The target was a HEAT repeat domain-containing protein from an unclassified Streptomyces.

Target sequence, possibly a single domain of the protein: MTSHIKRLVQQLDGEAGESYDARAELIWIGADTIPAVIDGLPSLGGFGQLTAIKVFEEVGDPRCGPALIGLLDSDNPTVREWAAIALASLEIDGAVEPVRHAYRACLERATPPDWSEPEGIRWALTELGARIPVVPPLTTRLRAYEPPLRTTPLAGPQPTSPRSSTTWPTTPR

Starting nanobody (VHH), numbered sequentially along the chain: QVQLQESGGGLVQAGGSLRLSCAASGNIFGLYRMGWYRQAPGKEREFVAAIARFGSTNYADSVKGRFTISRDNAKNTVYLQMNSLKPEDTAVYYCASLDFDYWGQGTQVTVSS

All structures here, and every gain, loss or unchanged result, were computed rather than measured.

## Round 1: A50F, S56F, L98F

In the binder's CDR2, A50 and S56 lay against target W115, and S56 also hydrogen-bonded to target E119. L98 in CDR3 touched target P147. With phenylalanine at all three positions, the design was strongly disfavored by the calculation. It could not be placed reliably on the target. The rings may have crowded W115, though no single change could be blamed.

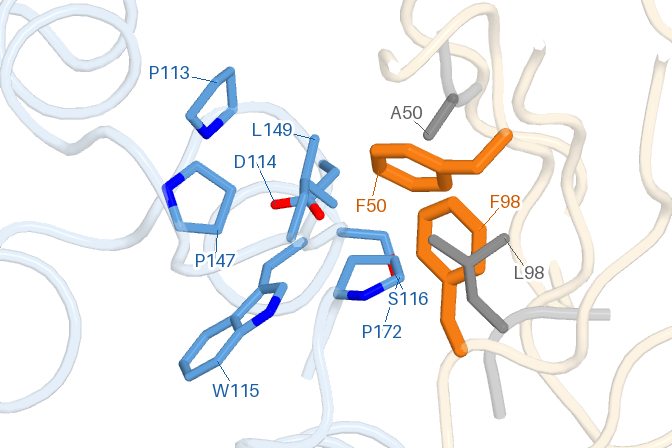
Binder changes A50F and L98F near target W115, P147 and L149, with old side chains gray, new ones orange and target residues blue. In every panel, a dashed line is a polar contact in that particular model; some don't hold up in repeat predictions, and the text doesn't count them.

## Round 2: A52F, N58K, L98F

Binder A52 and N58, both in CDR2, rested on target W115. N58 also touched target A144 and hydrogen-bonded to the Y145 backbone, while L98 met P147. The variant was a far poorer predicted binder than the start. No dependable binding geometry emerged, and larger side chains around W115 were again a possible cause.

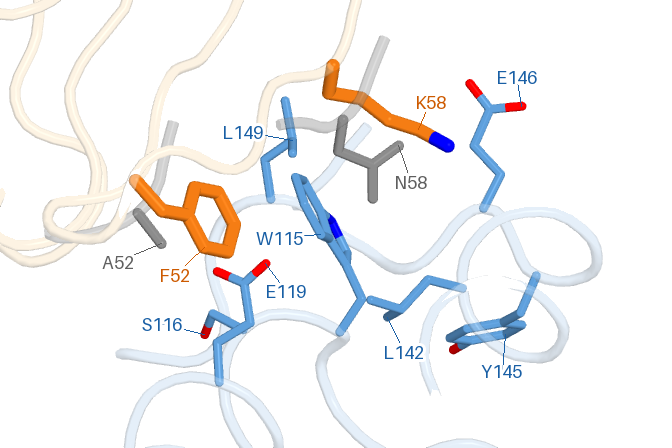
Binder A52F and N58K beside target W115, E119 and Y145.

## Round 3: F29K, S56N

F29 in the binder's CDR1 leaned on target E58, and S56 linked target W115 and E119. Replacing both was predicted to be very damaging, and the starting design remained the running best. The modelled placement was uncertain, leaving it open whether losing the ring or altering the serine mattered more.

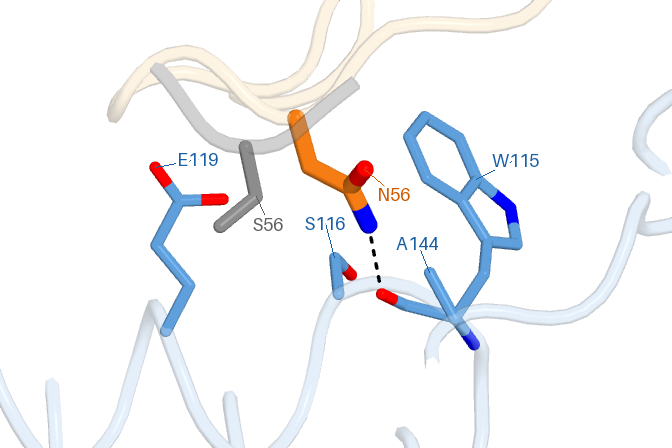
Binder S56N with target W115, S116 and E119.

## Round 4: Y32D

Binder Y32 in CDR1 hydrogen-bonded to target K54 and E57 and lay against K54 and W82. The aspartate variant was predicted to bind more tightly and became the running best.

D32 formed a salt bridge with K54 and still touched W82. The binder repositioned, and its R53 paired with target E57, while binder V2, L98 and D101 lost their close fit with target Y20, P147 and R150, respectively. An acid plausibly suited this spot because it offset the like charges of target K54 and nearby binder R53.

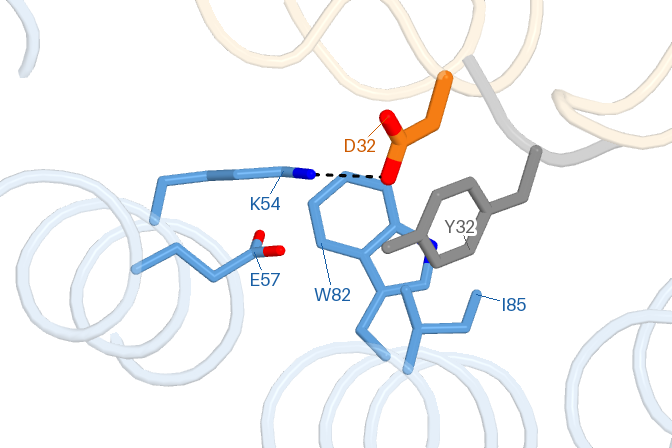
Binder Y32D among target K54, E57, W82 and I85.

## Round 5: I51K, D101H

In the running best, I51 in CDR2 only grazed target W115, and D101 in CDR3 brushed target Y20, R163 and T166. The calculation heavily disfavored this pair. It gave no trustworthy complex. Position 51 usually faces a nanobody's core, so a lysine there may have unsettled CDR2.

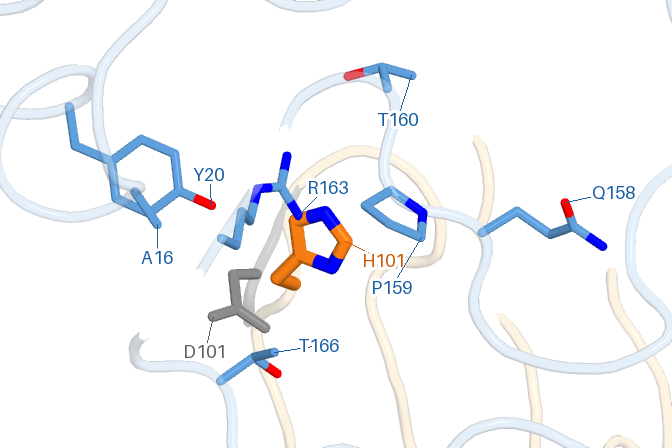
Binder D101H, overlaid on the running best's pose, near target Y20, R163 and T166.

## Round 6: N27Q, F100L, D101Q

Binder N27 in CDR1 had no consistent partner by now. In CDR3, F100 sat against target F47 and W82, and D101 made only the glancing contacts just described. Together, the changes were predicted to be advantageous, and all were carried forward.

In an adjusted pose, Q27 made a backbone hydrogen bond with target R23, L100 kept both aromatic neighbors, and Q101 reached target P169. Binder V2 regained target Y20, and F29 met target I27. Leucine seemed sufficient for the aromatic patch, but the gain could not be assigned to one change.

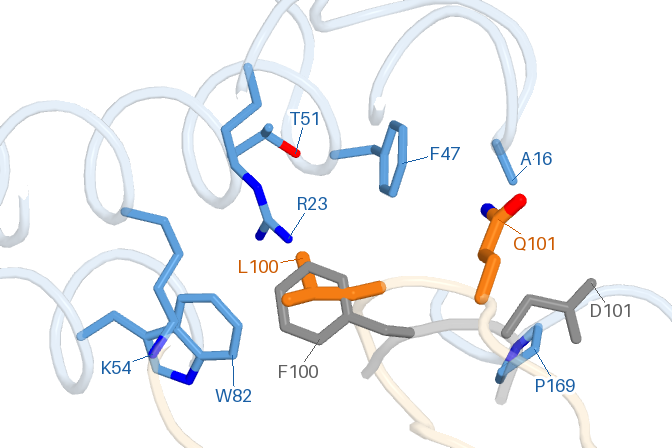
Binder F100L and D101Q with target F47, W82 and P169.

## Round 7: F29Y, G30S

Within CDR1, F29 touched target I27 and E58, and G30 skimmed target K54. The double variant was a better predicted binder and took over as the running best.

Y29 lay against target E57 and E58, while S30 remained at the fringe of K54. The binder moved, bringing its framework F47 onto target P147 and its Y94 onto target L154. A ring with a polar tip may have suited the acidic surface, although neither change was tested alone.

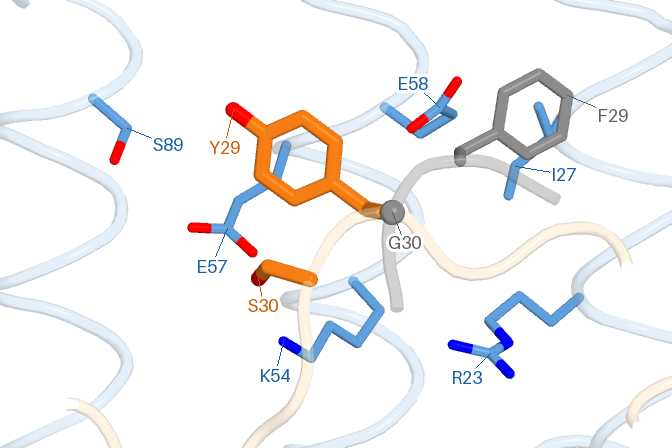
Binder F29Y and G30S near target I27, K54, E57 and E58.

## Round 8: Y29F, R33Q, S56V

Binder Y29 lay along target E57 and E58. R33 in CDR1 hydrogen-bonded to target T78, formed a salt bridge with D114 and rested on W115, and S56 held its bonds to E119. This combination was predicted to bind much more weakly.

F29 moved to target Y20, A24 and I27. Q33 kept only faint contacts, and V56 touched W115 and E119 without hydrogen bonding. As the binder shifted, its F54 left target E119 and G120, and L100 traded target W82 for Y20. Losing the polar anchors at 33 and 56 probably contributed.

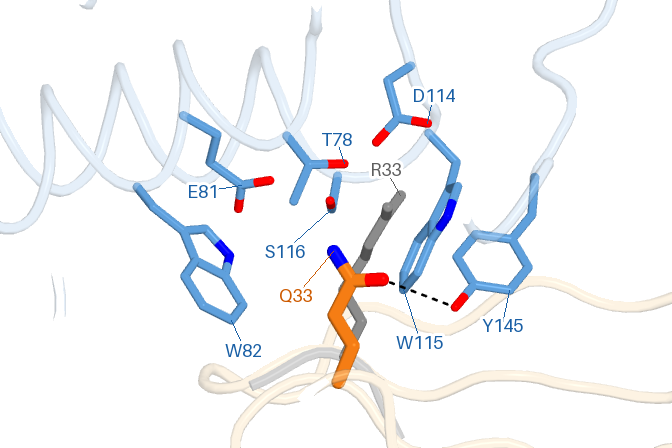
Binder R33Q with target T78, D114 and W115.

## Round 9: I51W

Binder I51, in marginal contact with target W115, was now changed alone. Tryptophan was predicted to be severely damaging. The binder found no convincing position. As with the earlier lysine, a poor fit within the nanobody itself seemed likelier than a lost target contact.

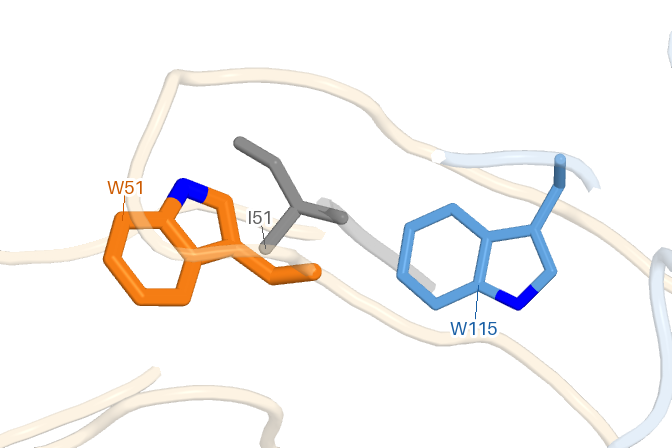
Binder I51W next to target W115.

## Round 10: D99T

D99 in the binder's CDR3 rested against target W82. Threonine made a much poorer predicted binder.

T99 still touched W82, but the binder settled differently. Its R33 gained a salt bridge with target E81 and W103 met target P153, while binder F47, N58 and Y94 came away from target P147, Y145 and L154. The local contact did not explain the loss; aspartate may have helped hold CDR3 in shape.

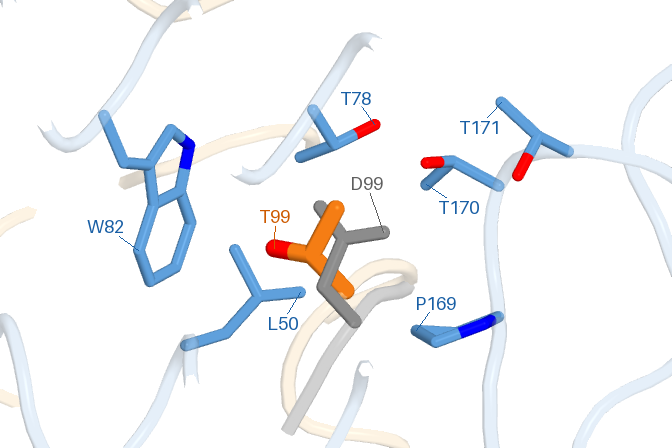
Binder D99T near target L50, T78 and W82.

## Round 11: Y29D, S30Y, F54Y

Binder Y29 contacted target E57 and E58, and S30 lightly touched K54. F54 in CDR2 nestled among target I85, E119, G120 and W123. The three changes were strongly disfavored by the calculation.

D29 formed a salt bridge with target K54 but sat close to the like-charged E58, and Y30 remained peripheral. Y54 kept only I85 and W123. In the altered pose, binder S56 lost its backbone bond to E119 and Y94 left target L154. Repulsion at 29 and a poorer fit at 54 were both plausible causes.

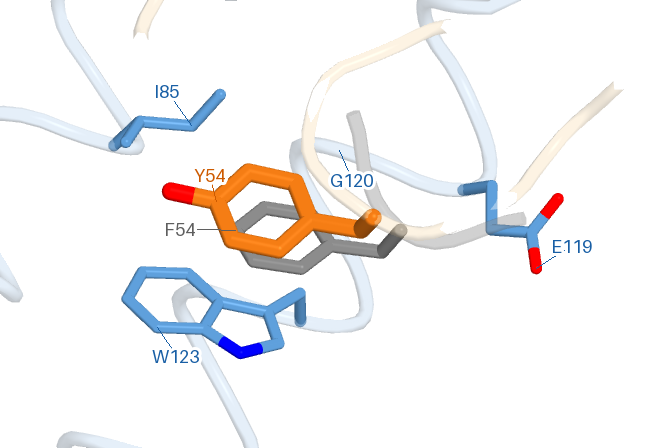
Binder F54Y among target I85, E119, G120 and W123.

## Round 12: G26Y, L98Q

G26 in CDR1 and L98 in CDR3 had only slight contact with target Y20 and W115, respectively. Predicted binding was far weaker with both replaced.

Y26 found no lasting partner, and Q98 reached target W168. The binder shifted, its R53 meeting target I85 while N58 and Y94 lost target Y145 and L154. The old residues may have mattered more for loop shape than for direct contact.

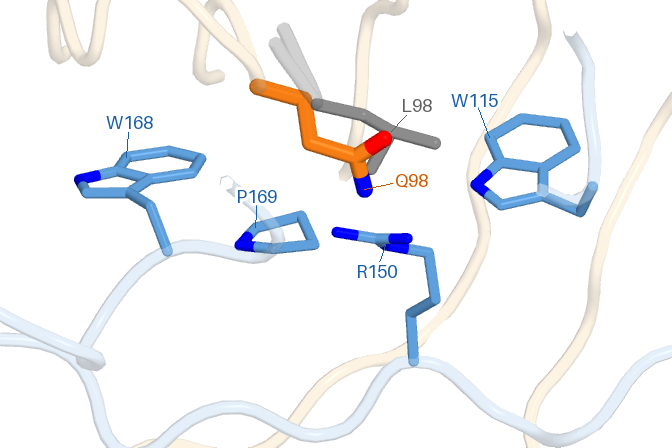
Binder L98Q near target W115, R150 and W168.

## Round 13: R33K

Binder R33 engaged target T78, D114 and W115. Lysine, which preserves the charge, was predicted to be highly damaging.

K33 retained the D114 salt bridge and the W115 contact, and binder G55 gained a backbone bond to target E119, but the hydrogen bond to T78 disappeared. Charge alone appeared insufficient. Arginine's broad guanidinium group probably let it serve T78 and D114 at once.

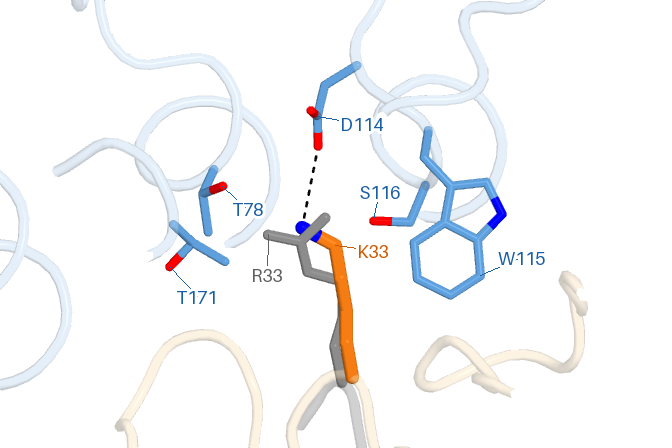
Binder R33K with target T78, D114 and W115.

## Round 14: D99P

Binder D99, against target W82, was changed to proline. The calculation disfavored it by a wide margin.

P99 touched both W82 and target L50, yet the binder moved and its N58 and Y94 again lost target Y145 and L154. As with threonine, keeping the W82 contact was not enough, which suggested a role for aspartate's charge or its influence on the loop.

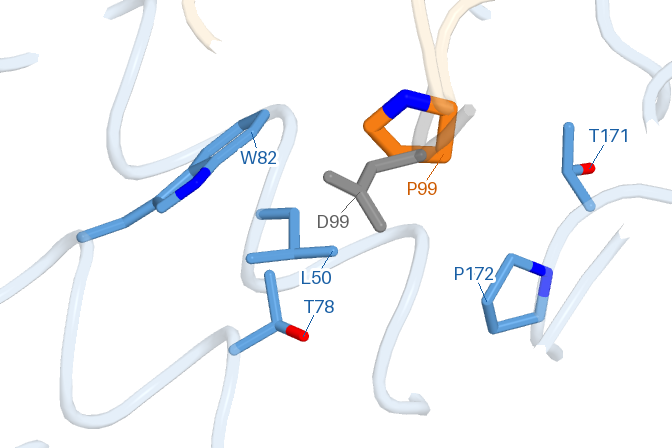
Binder D99P beside target L50 and W82.

## Round 15: R33G, S56Q

Binder R33 and S56 both bordered target W115, with R33 bonded to T78 and D114 and S56 to E119. The variant was predicted to bind far more weakly. Its position could not be established, but glycine necessarily removed the arginine's side-chain interactions, a likely part of the loss.

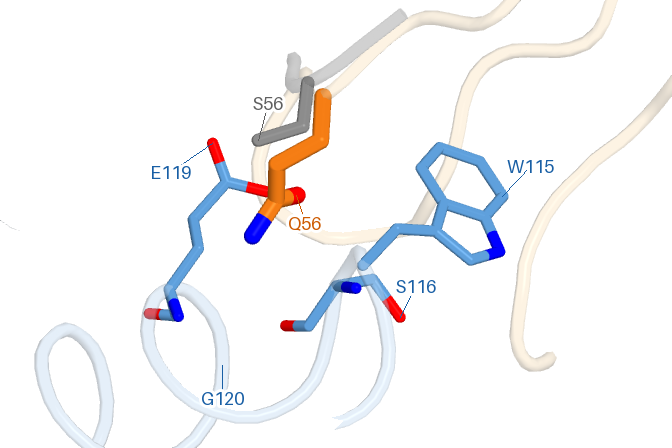
Binder S56Q, overlaid on the running best's pose, near target W115 and E119.

## Round 16: S56F, D99K, Y102Q

Binder S56 contacted target W115 and E119, D99 touched W82, and Y102 in CDR3 had no regular partner. The result was a much poorer predicted binder. No reliable arrangement was found. Losing the hydroxyl at 56 or reversing the charge at 99 could have been responsible.

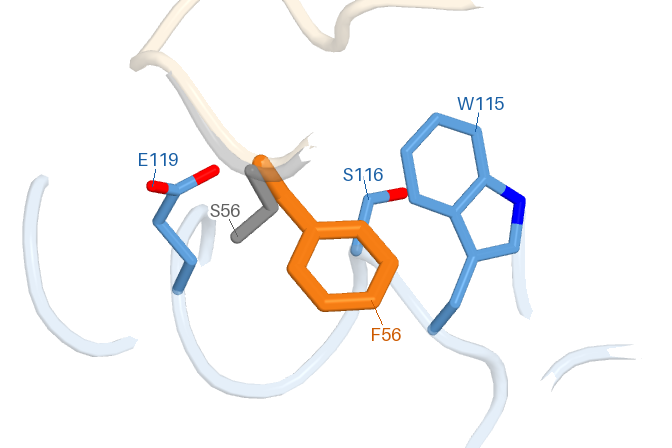
Binder S56F, superimposed on the running best's pose, with target W115, S116 and E119.

## Round 17: G55N

G55 in the binder's CDR2 just brushed target E119. Asparagine was disfavored by the calculation, clearly though less severely than the other rejected variants.

N55 made a backbone hydrogen bond with E119, and after some repositioning binder S30 bonded to target K54, while Y94 lost target L154. The added bonds brought no net benefit, perhaps because glycine better accommodated the turn.

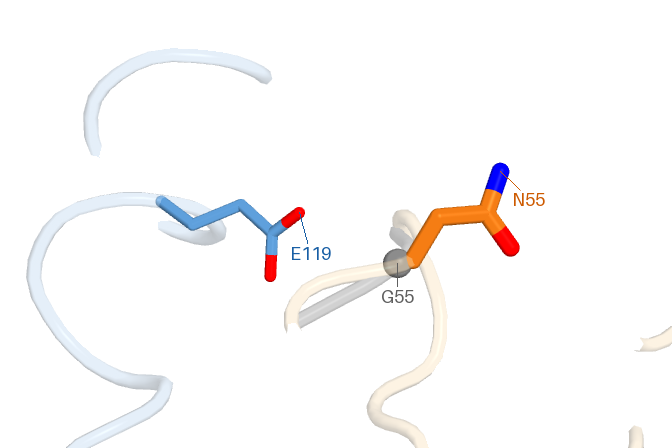
Binder G55N beside target E119.

## Round 18: R53N, S56G, Y102G

R53 in the binder's CDR2 formed a salt bridge with target E57, despite lying near K54. S56 bonded to target E119 beside W115, and Y102 made no stable contact. The changes were predicted to be very damaging. The complex was too uncertain to interpret, though giving up the side chains that held both glutamates was a reasonable suspect.

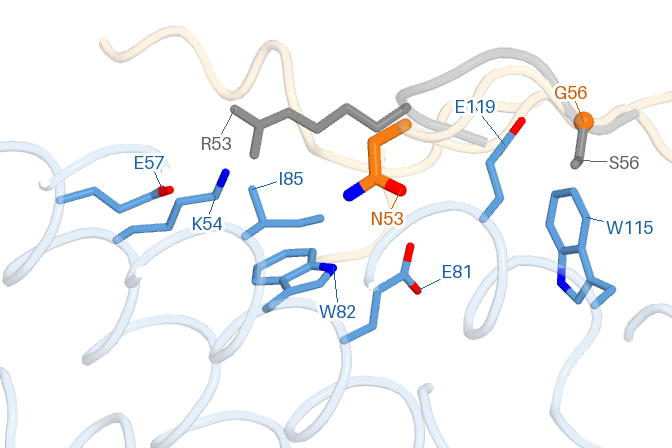
Binder R53N and S56G, overlaid on the running best's pose, near target K54, E57, W115 and E119.

## The best design and what the target favors

The overall best came from round 7 and carried N27Q, F29Y, G30S, Y32D, F100L and D101Q. It was a far better predicted binder than the start, with a moderately confident modelled interface.

Final sequence: QVQLQESGGGLVQAGGSLRLSCAASGQIYSLDRMGWYRQAPGKEREFVAAIARFGSTNYADSVKGRFTISRDNAKNTVYLQMNSLKPEDTAVYYCASLDLQYWGQGTQVTVSS

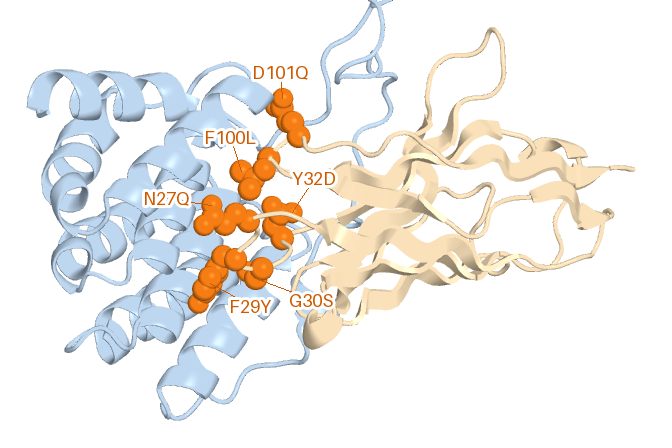
The whole final complex, with the target pale blue, the binder pale orange and side chains that differ from the start as orange spheres.

The predictions favored surrounding target W115 with binder R33, A50, A52, S56 and N58. Position 33 called for arginine, reaching target T78 and D114. Position 56 appeared to suit a small hydroxyl side chain bonded to target E119, although serine was only ever replaced alongside other changes. Binder F54 supplied a nonpolar ring against target I85 and W123.

Near target K54, E57 and E58, the calculations favored aspartate at binder 32, with arginine at 53 and tyrosine at 29 accompanying it. Y32D was the only gain isolated to one change, though its K54 salt bridge was not evident in the final model. Target W82 was covered by binder D32, D99 and L100, with aspartate preferred at 99, and Q101 ended up against target F47. At the edges, binder Q1 and V2 met target Y20, while framework R45, F47 and Y94 held the target loop spanning P147 to L154.

The predictions argued against replacing binder R33, I51, G55 or D99 with the residues tried and, less conclusively, against adding bulk around target W115. New local contacts repeatedly failed to help when the binder shifted and lost contacts with the target's Y145 to L154 stretch.